Designing a small binder for a bacterial transcriptional regulator

A phenylalanine is the only aromatic residue in the site we are looking at. It lies among leucines, alanines and a few charged side chains on the helices of our target, a transcriptional regulator from Alphaproteobacteria. Every structure and binding outcome here comes from computation, not measurement.

Here is the target: MKIQIERMQDAADRACELLKAMANRHRLLILCQLVQGERSVGELAEFLGIRDSAVSQHLTLLRKDGLVSARRDGQTIWYSIASAEARALLSTLYDVFCEPAPRRGAAPKGKITPRSRRRLERDR

And here is the starting binder, 89 residues long: SNNERKARTEYVIEIIGAIVLGLKQMKEKVKAGKGTKEGEELRKEAIAMLNFLIWVIEMMLKHIKDLSKESRNKLESYLAQAKDILKNV

Predicted structure:
């Protein structure tokens, strides 16, 4: 009984930290890219249309919260989703947006572009 | 597979329930900090989290066509609770 209550409260705290980390447009978009596979800072920056340093700041926050992890492969650092909870939530959102019928302005299949993201931001 | 997707959906609904519980606690912290800089920052953070959560639940309800009646009821309940919290932060 006491152990179950403590685990529920701990789970609620972790779940809220997850939501807090995801409740930022750039961080959400970074996470959506990472659910599809590993990405470097440069790839994320190009995708988002922002500076590498801004992406790095977001990744630092996400890594601190346990949502992403980094591995070095030569001169490149590759980031990936590290949280099962984040992956499940983002995969569900991805299915809603991109599979089986794209609902957010018909982004090209297999690719999400900065233009499509700009439209979501401005038009809705 | 379809079975894996449905299991993931149920797992996500559980995560949403945990989030709603945590947001109720955060609401109380916002109330306790009313009138302070820290409390106003927490309030703004809570509003952003609630708007995002509500959007997530609404997208799931709108676009996931094979939700069980039980899962739909859970999501609708969580949606109502999230909206109520948003009114009171």
């Amino acid at each position: 009984m006491k152990i179950q209550i403590e685990r529920m409260q701990d789970a609620a705290d972790r779940a809220c930290e997850l939501l807090k980390a995801m409740a930022n447009r750039h961080r959400l978009l970074i996470l959506c890219q990472l659910v599809q596979g590993e990405r470097s800072v440069g790839e994320l920056a190009e995708f988002l249309g922002i500076r590498d340093s801004a992406v790095s700041q977001h990744l630092t926050l996400l890594r601190k919260d346990g949502l992403v992890s980094a591995r070095r492969d030569g001169q490149t650092i590759w980031y990936s989703i590290a949280s099962a909870e984040a992956r499940a939530l983002l995969s569900t959102l991805y299915d809603v947006f991109c599979e089986p019928a794209p609902r957010r302005g018909a982004a090209p299949k297999g690719k999400i572009t900065p233009r499509s993201r700009r439209r979501l931001e401005r038009d809705r | 597979s379809n079975n894996e997707r449905k299991a993931r959906t149920e797992y996500v609904i559980e995560i949403i329930g945990a989030i709603v519980l945590g947001l109720k606690q955060m609401k109380e912290k916002v109330k306790a900090g009313k009138g302070t800089k820290e409390g106003e920052e927490l309030r703004k953070e809570a509003i952003a989290m609630l708007n995002f959560l509500i959007w997530v639940i609404e997208m799931m309800l709108k676009h996931i066509k094979d939700l069980s009646k039980e899962s739909r009821n859970k999501l609708e309940s969580y949606l109502a609770q999230a909206k109520d919290i948003l009114k009171n932060v």

The binder meets the target mainly through its first two helices. Each trial makes replacements in the running best, initially this starting design, and is compared with it.

We begin with Y11Q/H63F. The binder's Y11, in helix 1, rests against target E85 and A88, and its H63, in helix 2, against target V96. Predicted binding is far weaker. No reliable complex emerges, and we cannot divide the blame between the two replacements.

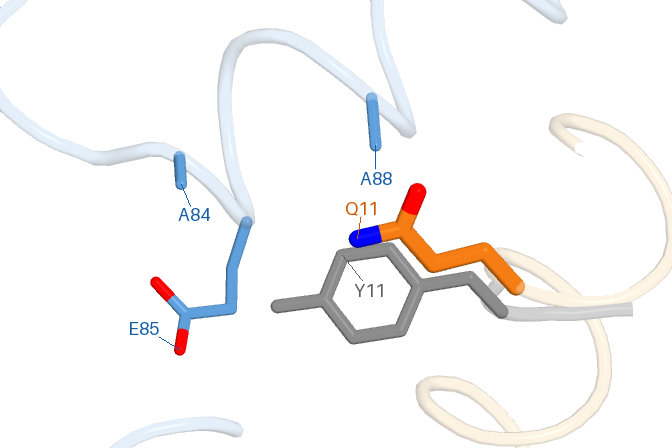
Y11Q near target A84, E85 and A88, with the old side chain gray, the new one orange and the target's residues blue. These views use one predicted model apiece and draw its polar contacts as dashes; the description keeps to bonds found in a majority of the models.

Trial 2 is M49Q/L53E, both in helix 2. M49 lies against target C16, L19 and K20, while L53 just grazes target L19. Computed binding goes down sharply, leaving no dependable arrangement to inspect. Polar groups are probably costly beside that leucine, though either replacement could be responsible.

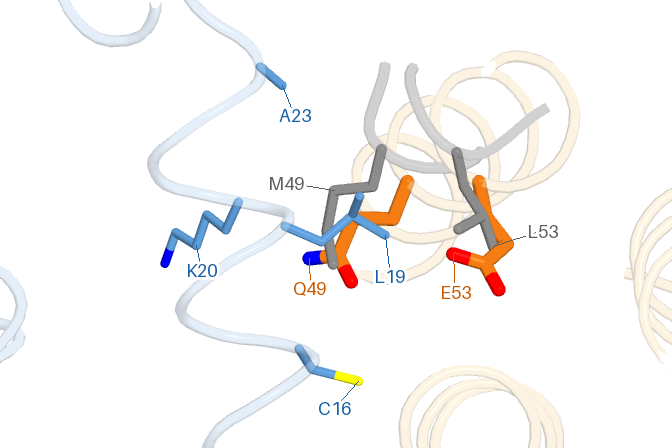
M49Q/L53E with target C16, L19, K20 and A23.

Next, Y11L alone replaces the tyrosine lying on target E85 and A88. This is predicted to impair binding. Leucine keeps A88 and loses E85, while binder M59 picks up target V96. These small shifts do not by themselves explain the decline.

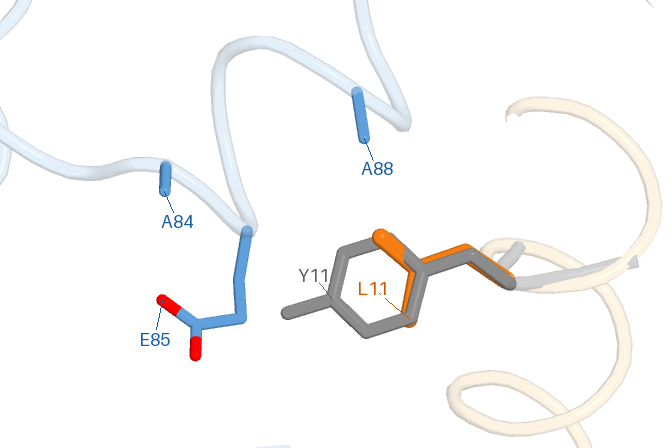
Y11L beside target A84, E85 and A88.

M49F puts a ring in place of the methionine that meets target C16, L19 and K20. It is predicted to be strongly deleterious, and the binder finds no convincing placement. Both side chains are hydrophobic, so the likely difficulty is the ring's rigid bulk.

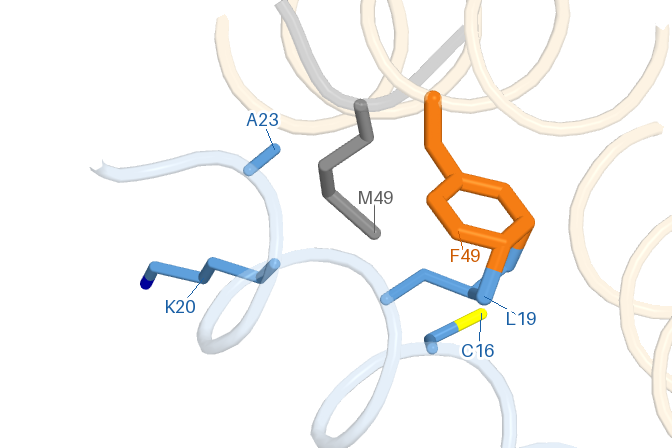
M49F facing target C16, L19, K20 and A23.

Now consider R8E, in helix 1. The arginine lies along target A88 and S91, hydrogen-bonds to T92 and forms a salt bridge with D95. Reversing its charge is expected to reduce affinity greatly. The modelled complex is too uncertain to read, but a glutamate would plausibly be repelled by D95.

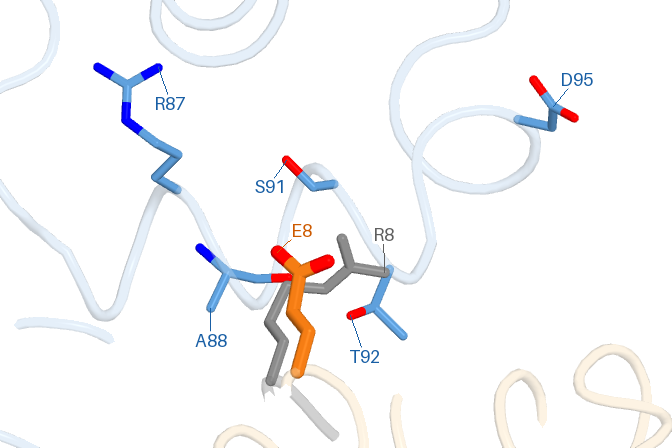
R8E among target R87, A88, S91, T92 and D95.

R8W substitutes tryptophan for the same arginine, the partner of target T92 and D95. Predicted binding is much weaker, with no settled pose. The broad ring may be hard to fit against the target helix while satisfying its polar groups.

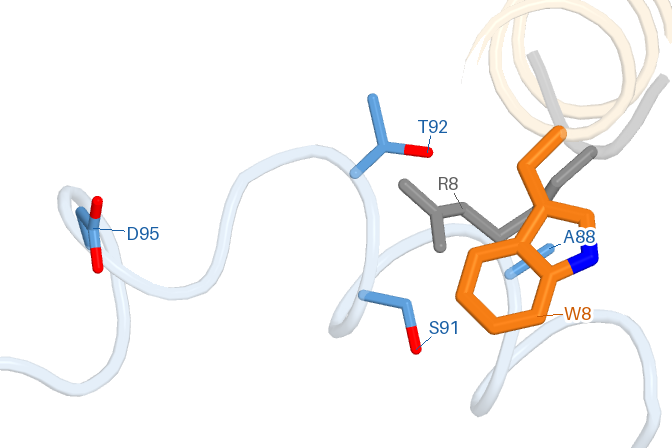
R8W near target A88, S91, T92 and D95.

Trial 7, H63Q, changes the histidine touching target V96. The replacement is predicted to be neutral. Glutamine still touches V96, joined by binder M59, so this contact apparently needs no ring. The starting design remains the running best.

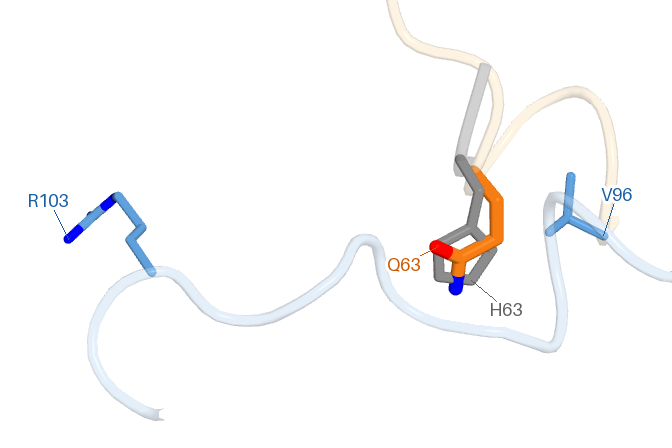
H63Q with target V96 and R103.

R5Y/R8S replaces two arginines in helix 1. R5 only brushes target D95, while R8 engages A88, S91, T92 and D95. Computed binding drops steeply, and no trustworthy complex forms. Serine may be too short for those partners, but the tyrosine could also be at fault.

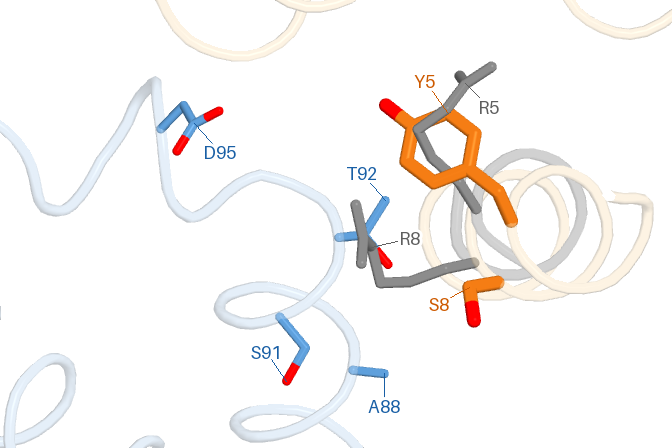
R5Y/R8S alongside target A88, S91, T92 and D95.

Farther along helix 1, L21Y changes a leucine resting on target A12. Predicted binding is stronger. Tyrosine keeps A12 and also reaches target Q9, suggesting that the longer side chain covers more surface at this edge of the site. L21Y enters the running best.

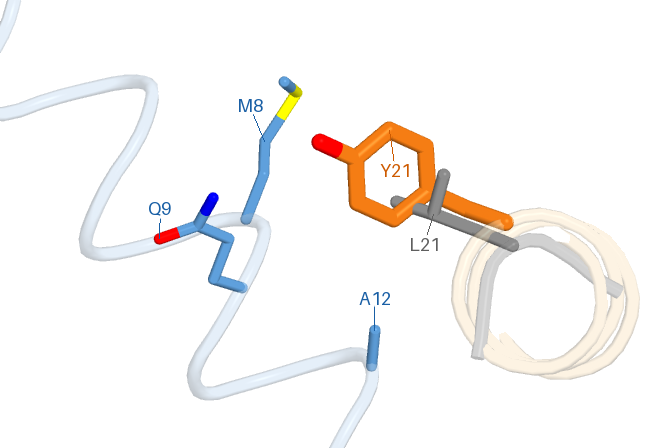
L21Y beside target M8, Q9 and A12.

Trial 10 is I19G/E28K, again in helix 1. Binder I19 presses on target A15 and L19, whereas E28 has no lasting target contact. The pair is expected to enhance affinity greatly. Glycine only skims target A15, C16 and L19, K28 makes no steady contact, and binder L53 now settles against target L19. Removing the side chain may let the helices sit closer, though the charge reversal could contribute too. Both replacements are carried forward.

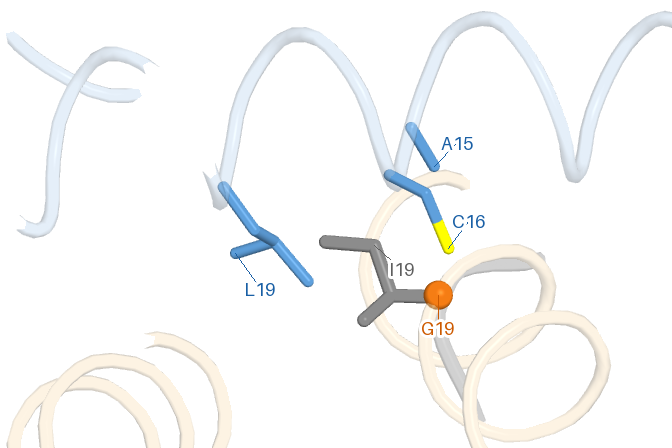
I19G opposite target A15, C16 and L19.

G19P then replaces that glycine, which lightly touches target A15, C16 and L19. It is predicted to impair binding severely. Proline makes fuller contact with all three, and binder Y21 touches target Q9, but binder M60 loses target T92. Proline lacks the backbone hydrogen a helix needs, so distortion or crowding probably outweighs the added contact.

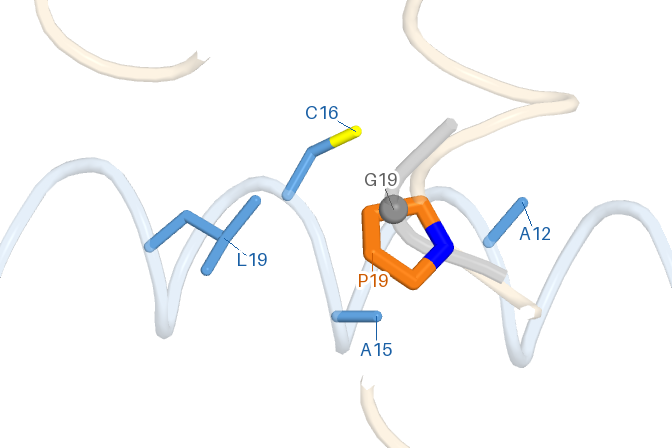
G19P with target A12, A15, C16 and L19.

M49T shortens the helix 2 residue that spans target C16, L19 and K20. Computed binding stays about level. Threonine gives up C16 but holds L19 and K20, and binder W55 gains target L28. A compact side chain seems sufficient here, but we keep methionine.

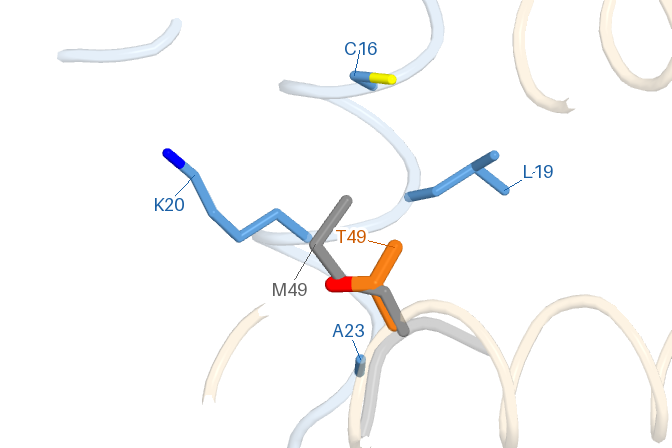
M49T near target C16, L19, K20 and A23.

M49I tries isoleucine for that methionine on target C16, L19 and K20. This is predicted to be neutral and is not retained. Isoleucine also holds L19 and K20, which may be the contacts that matter. Elsewhere, helix 2 rearranges its packing and binder R8 loses its salt bridge to target D95.

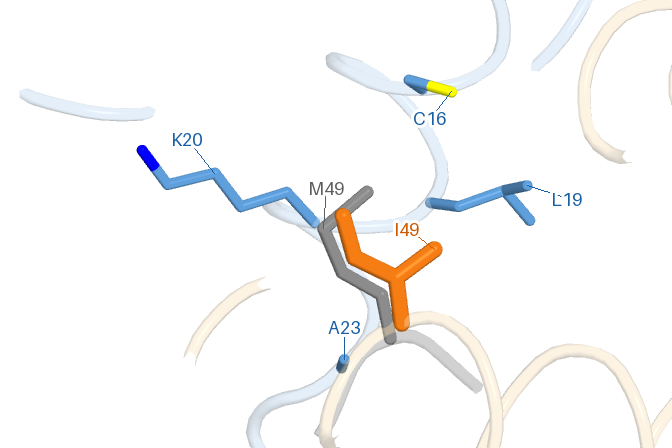
M49I against target C16, L19, K20 and A23.

M59Q, in helix 2, changes a methionine that in the running best leans on the target's phenylalanine, F97. Predicted binding is essentially unchanged, so methionine stays. Glutamine maintains the contact, perhaps because it has similar length and flexibility.

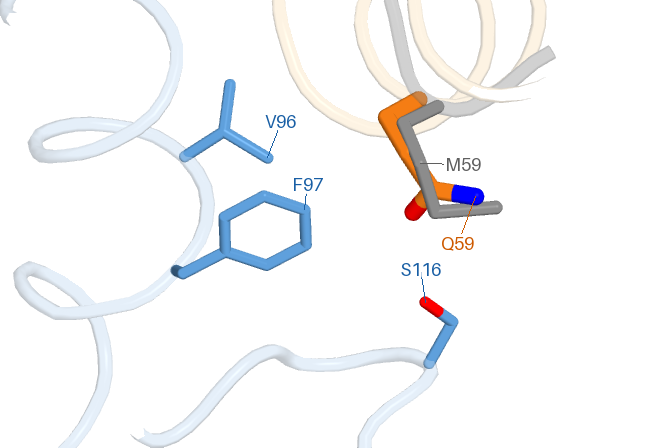
M59Q with target V96, F97 and S116.

V12I enlarges a helix 1 valine that sits on target A88 and L89. It is expected to leave affinity about the same, and we keep valine. Isoleucine adds target T92, but binder M60 loses that residue, the salt bridge to target D95 goes, and binder W55 and V56 shift their contacts. Gains and losses may cancel.

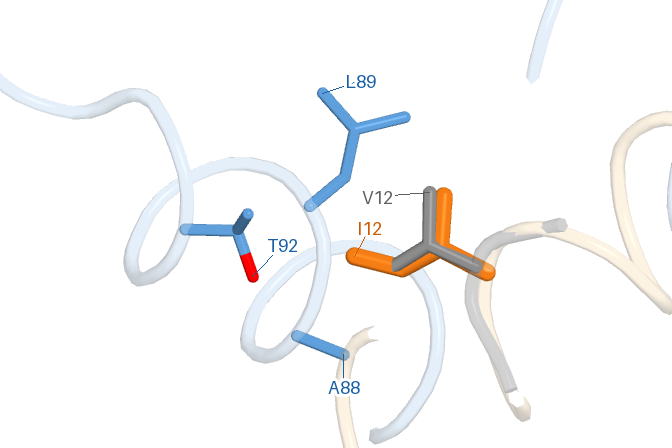
V12I beside target A88, L89 and T92.

R8N shortens the residue that contacts target A88, S91, T92 and D95. Computed binding barely moves. Asparagine loses S91 and the salt bridge, but keeps the hydrogen bond to T92 and adds one to the backbone of A88, while helix 2 repacks. Well-placed hydrogen bonds can apparently stand in for the charge pair. Arginine remains in the running best.

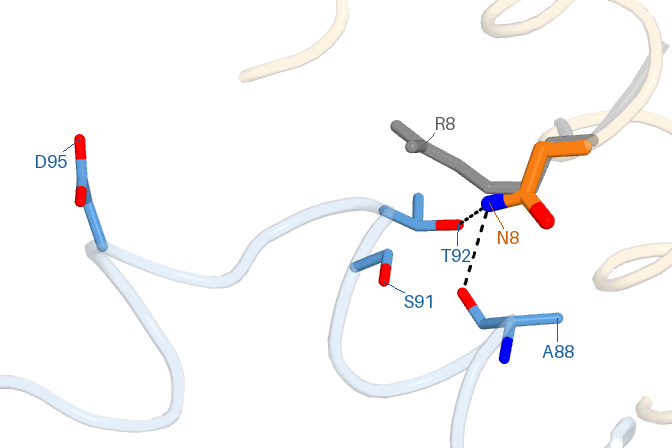
R8N among target A88, S91, T92 and D95.

Y11I revisits the tyrosine on target E85 and A88. It is predicted to be neutral, and tyrosine stays. Isoleucine scarcely reaches A88, the salt bridge to target D95 is lost, and helix 2 trades contacts. Why this is tolerated when leucine was not is unclear from the contacts, although the surrounding design has changed since then.

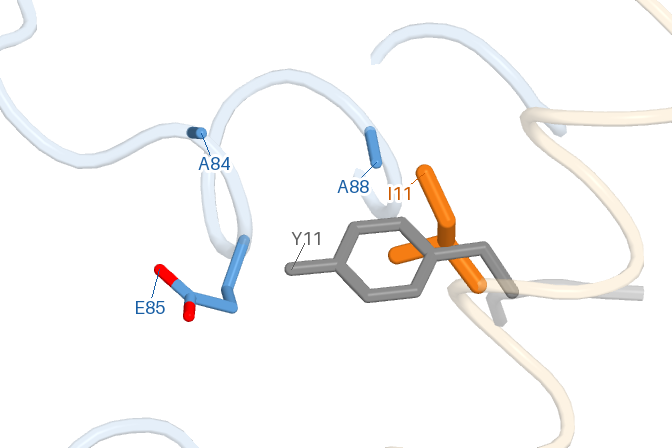
Y11I near target A84, E85 and A88.

I15W/M59R alters both helices, where I15 touches target E85 and M59 touches target F97. Predicted binding is weaker. Tryptophan reaches target A15, L18, L19 and L89, and arginine keeps F97 while hydrogen-bonding to the backbone of V96 and F97. However, binder R8 loses target S91 and its hydrogen bond to T92, and binder V12 moves from A88 toward T92. The new bulk may displace helix 1, but we cannot assign that to one replacement.

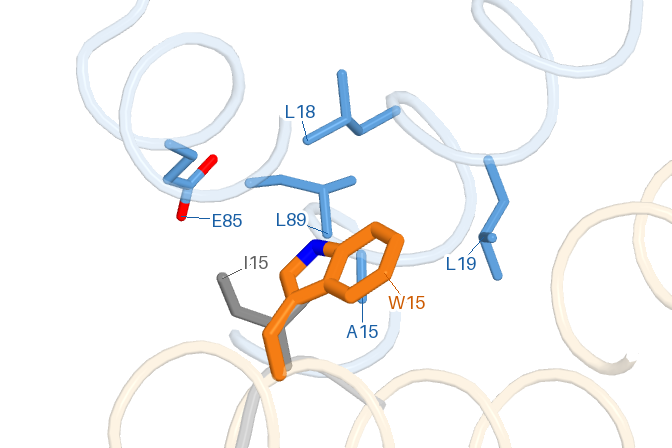
I15W with target A15, L18, L19, E85 and L89.

E45D shortens the helix 2 glutamate that lies against target K20 and forms a salt bridge with it. Computed binding holds roughly steady, and the replacement is not kept. Aspartate preserves both interactions, probably because the flexible lysine can meet either acid.

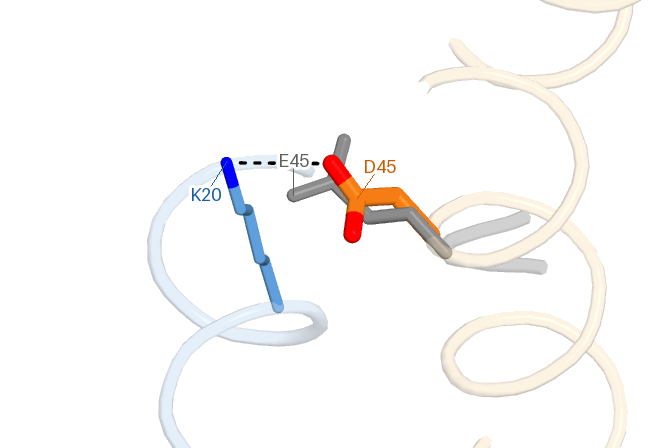
E45D and target K20.

The best design overall therefore carries I19G/L21Y/E28K. Its predicted binding is far stronger than at the start, and its interface is modelled with confidence.

Its sequence is: SNNERKARTEYVIEIIGAGVYGLKQMKKKVKAGKGTKEGEELRKEAIAMLNFLIWVIEMMLKHIKDLSKESRNKLESYLAQAKDILKNV

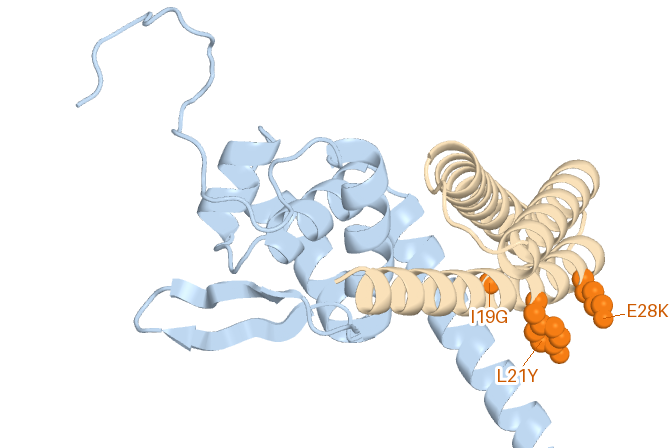
The final complex, with the target pale blue, the binder pale orange and the side chains that differ from the start shown as orange spheres.

So what does this target want? The predictions favor a largely hydrophobic face with polar partners at its edges. On binder helix 2, M49, F52 and L53 gather around target L19, while W55, V56, M59 and M60 cover target T92, L93 and F97. Of these, F52, W55, V56 and M60 were never varied. Position 49 accepts methionine, threonine or isoleucine, positions 59 and 63 tolerate glutamine, and either acid at 45 pairs with target K20.

On binder helix 1, the predictions favor arginine or asparagine at 8 to hydrogen-bond with target T92, tyrosine or isoleucine at 11, and valine or isoleucine at 12. They favor tyrosine at 21, which in the final model covers target M8 and A12, and glycine at 19, tested only together with lysine at 28. They argue against glutamate or tryptophan at 8, proline at 19, phenylalanine at 49 and the polar pair M49Q/L53E, with a milder warning against leucine at 11. Extra contacts alone do not ensure stronger predicted binding, so judge each side chain by how the whole interface settles around it.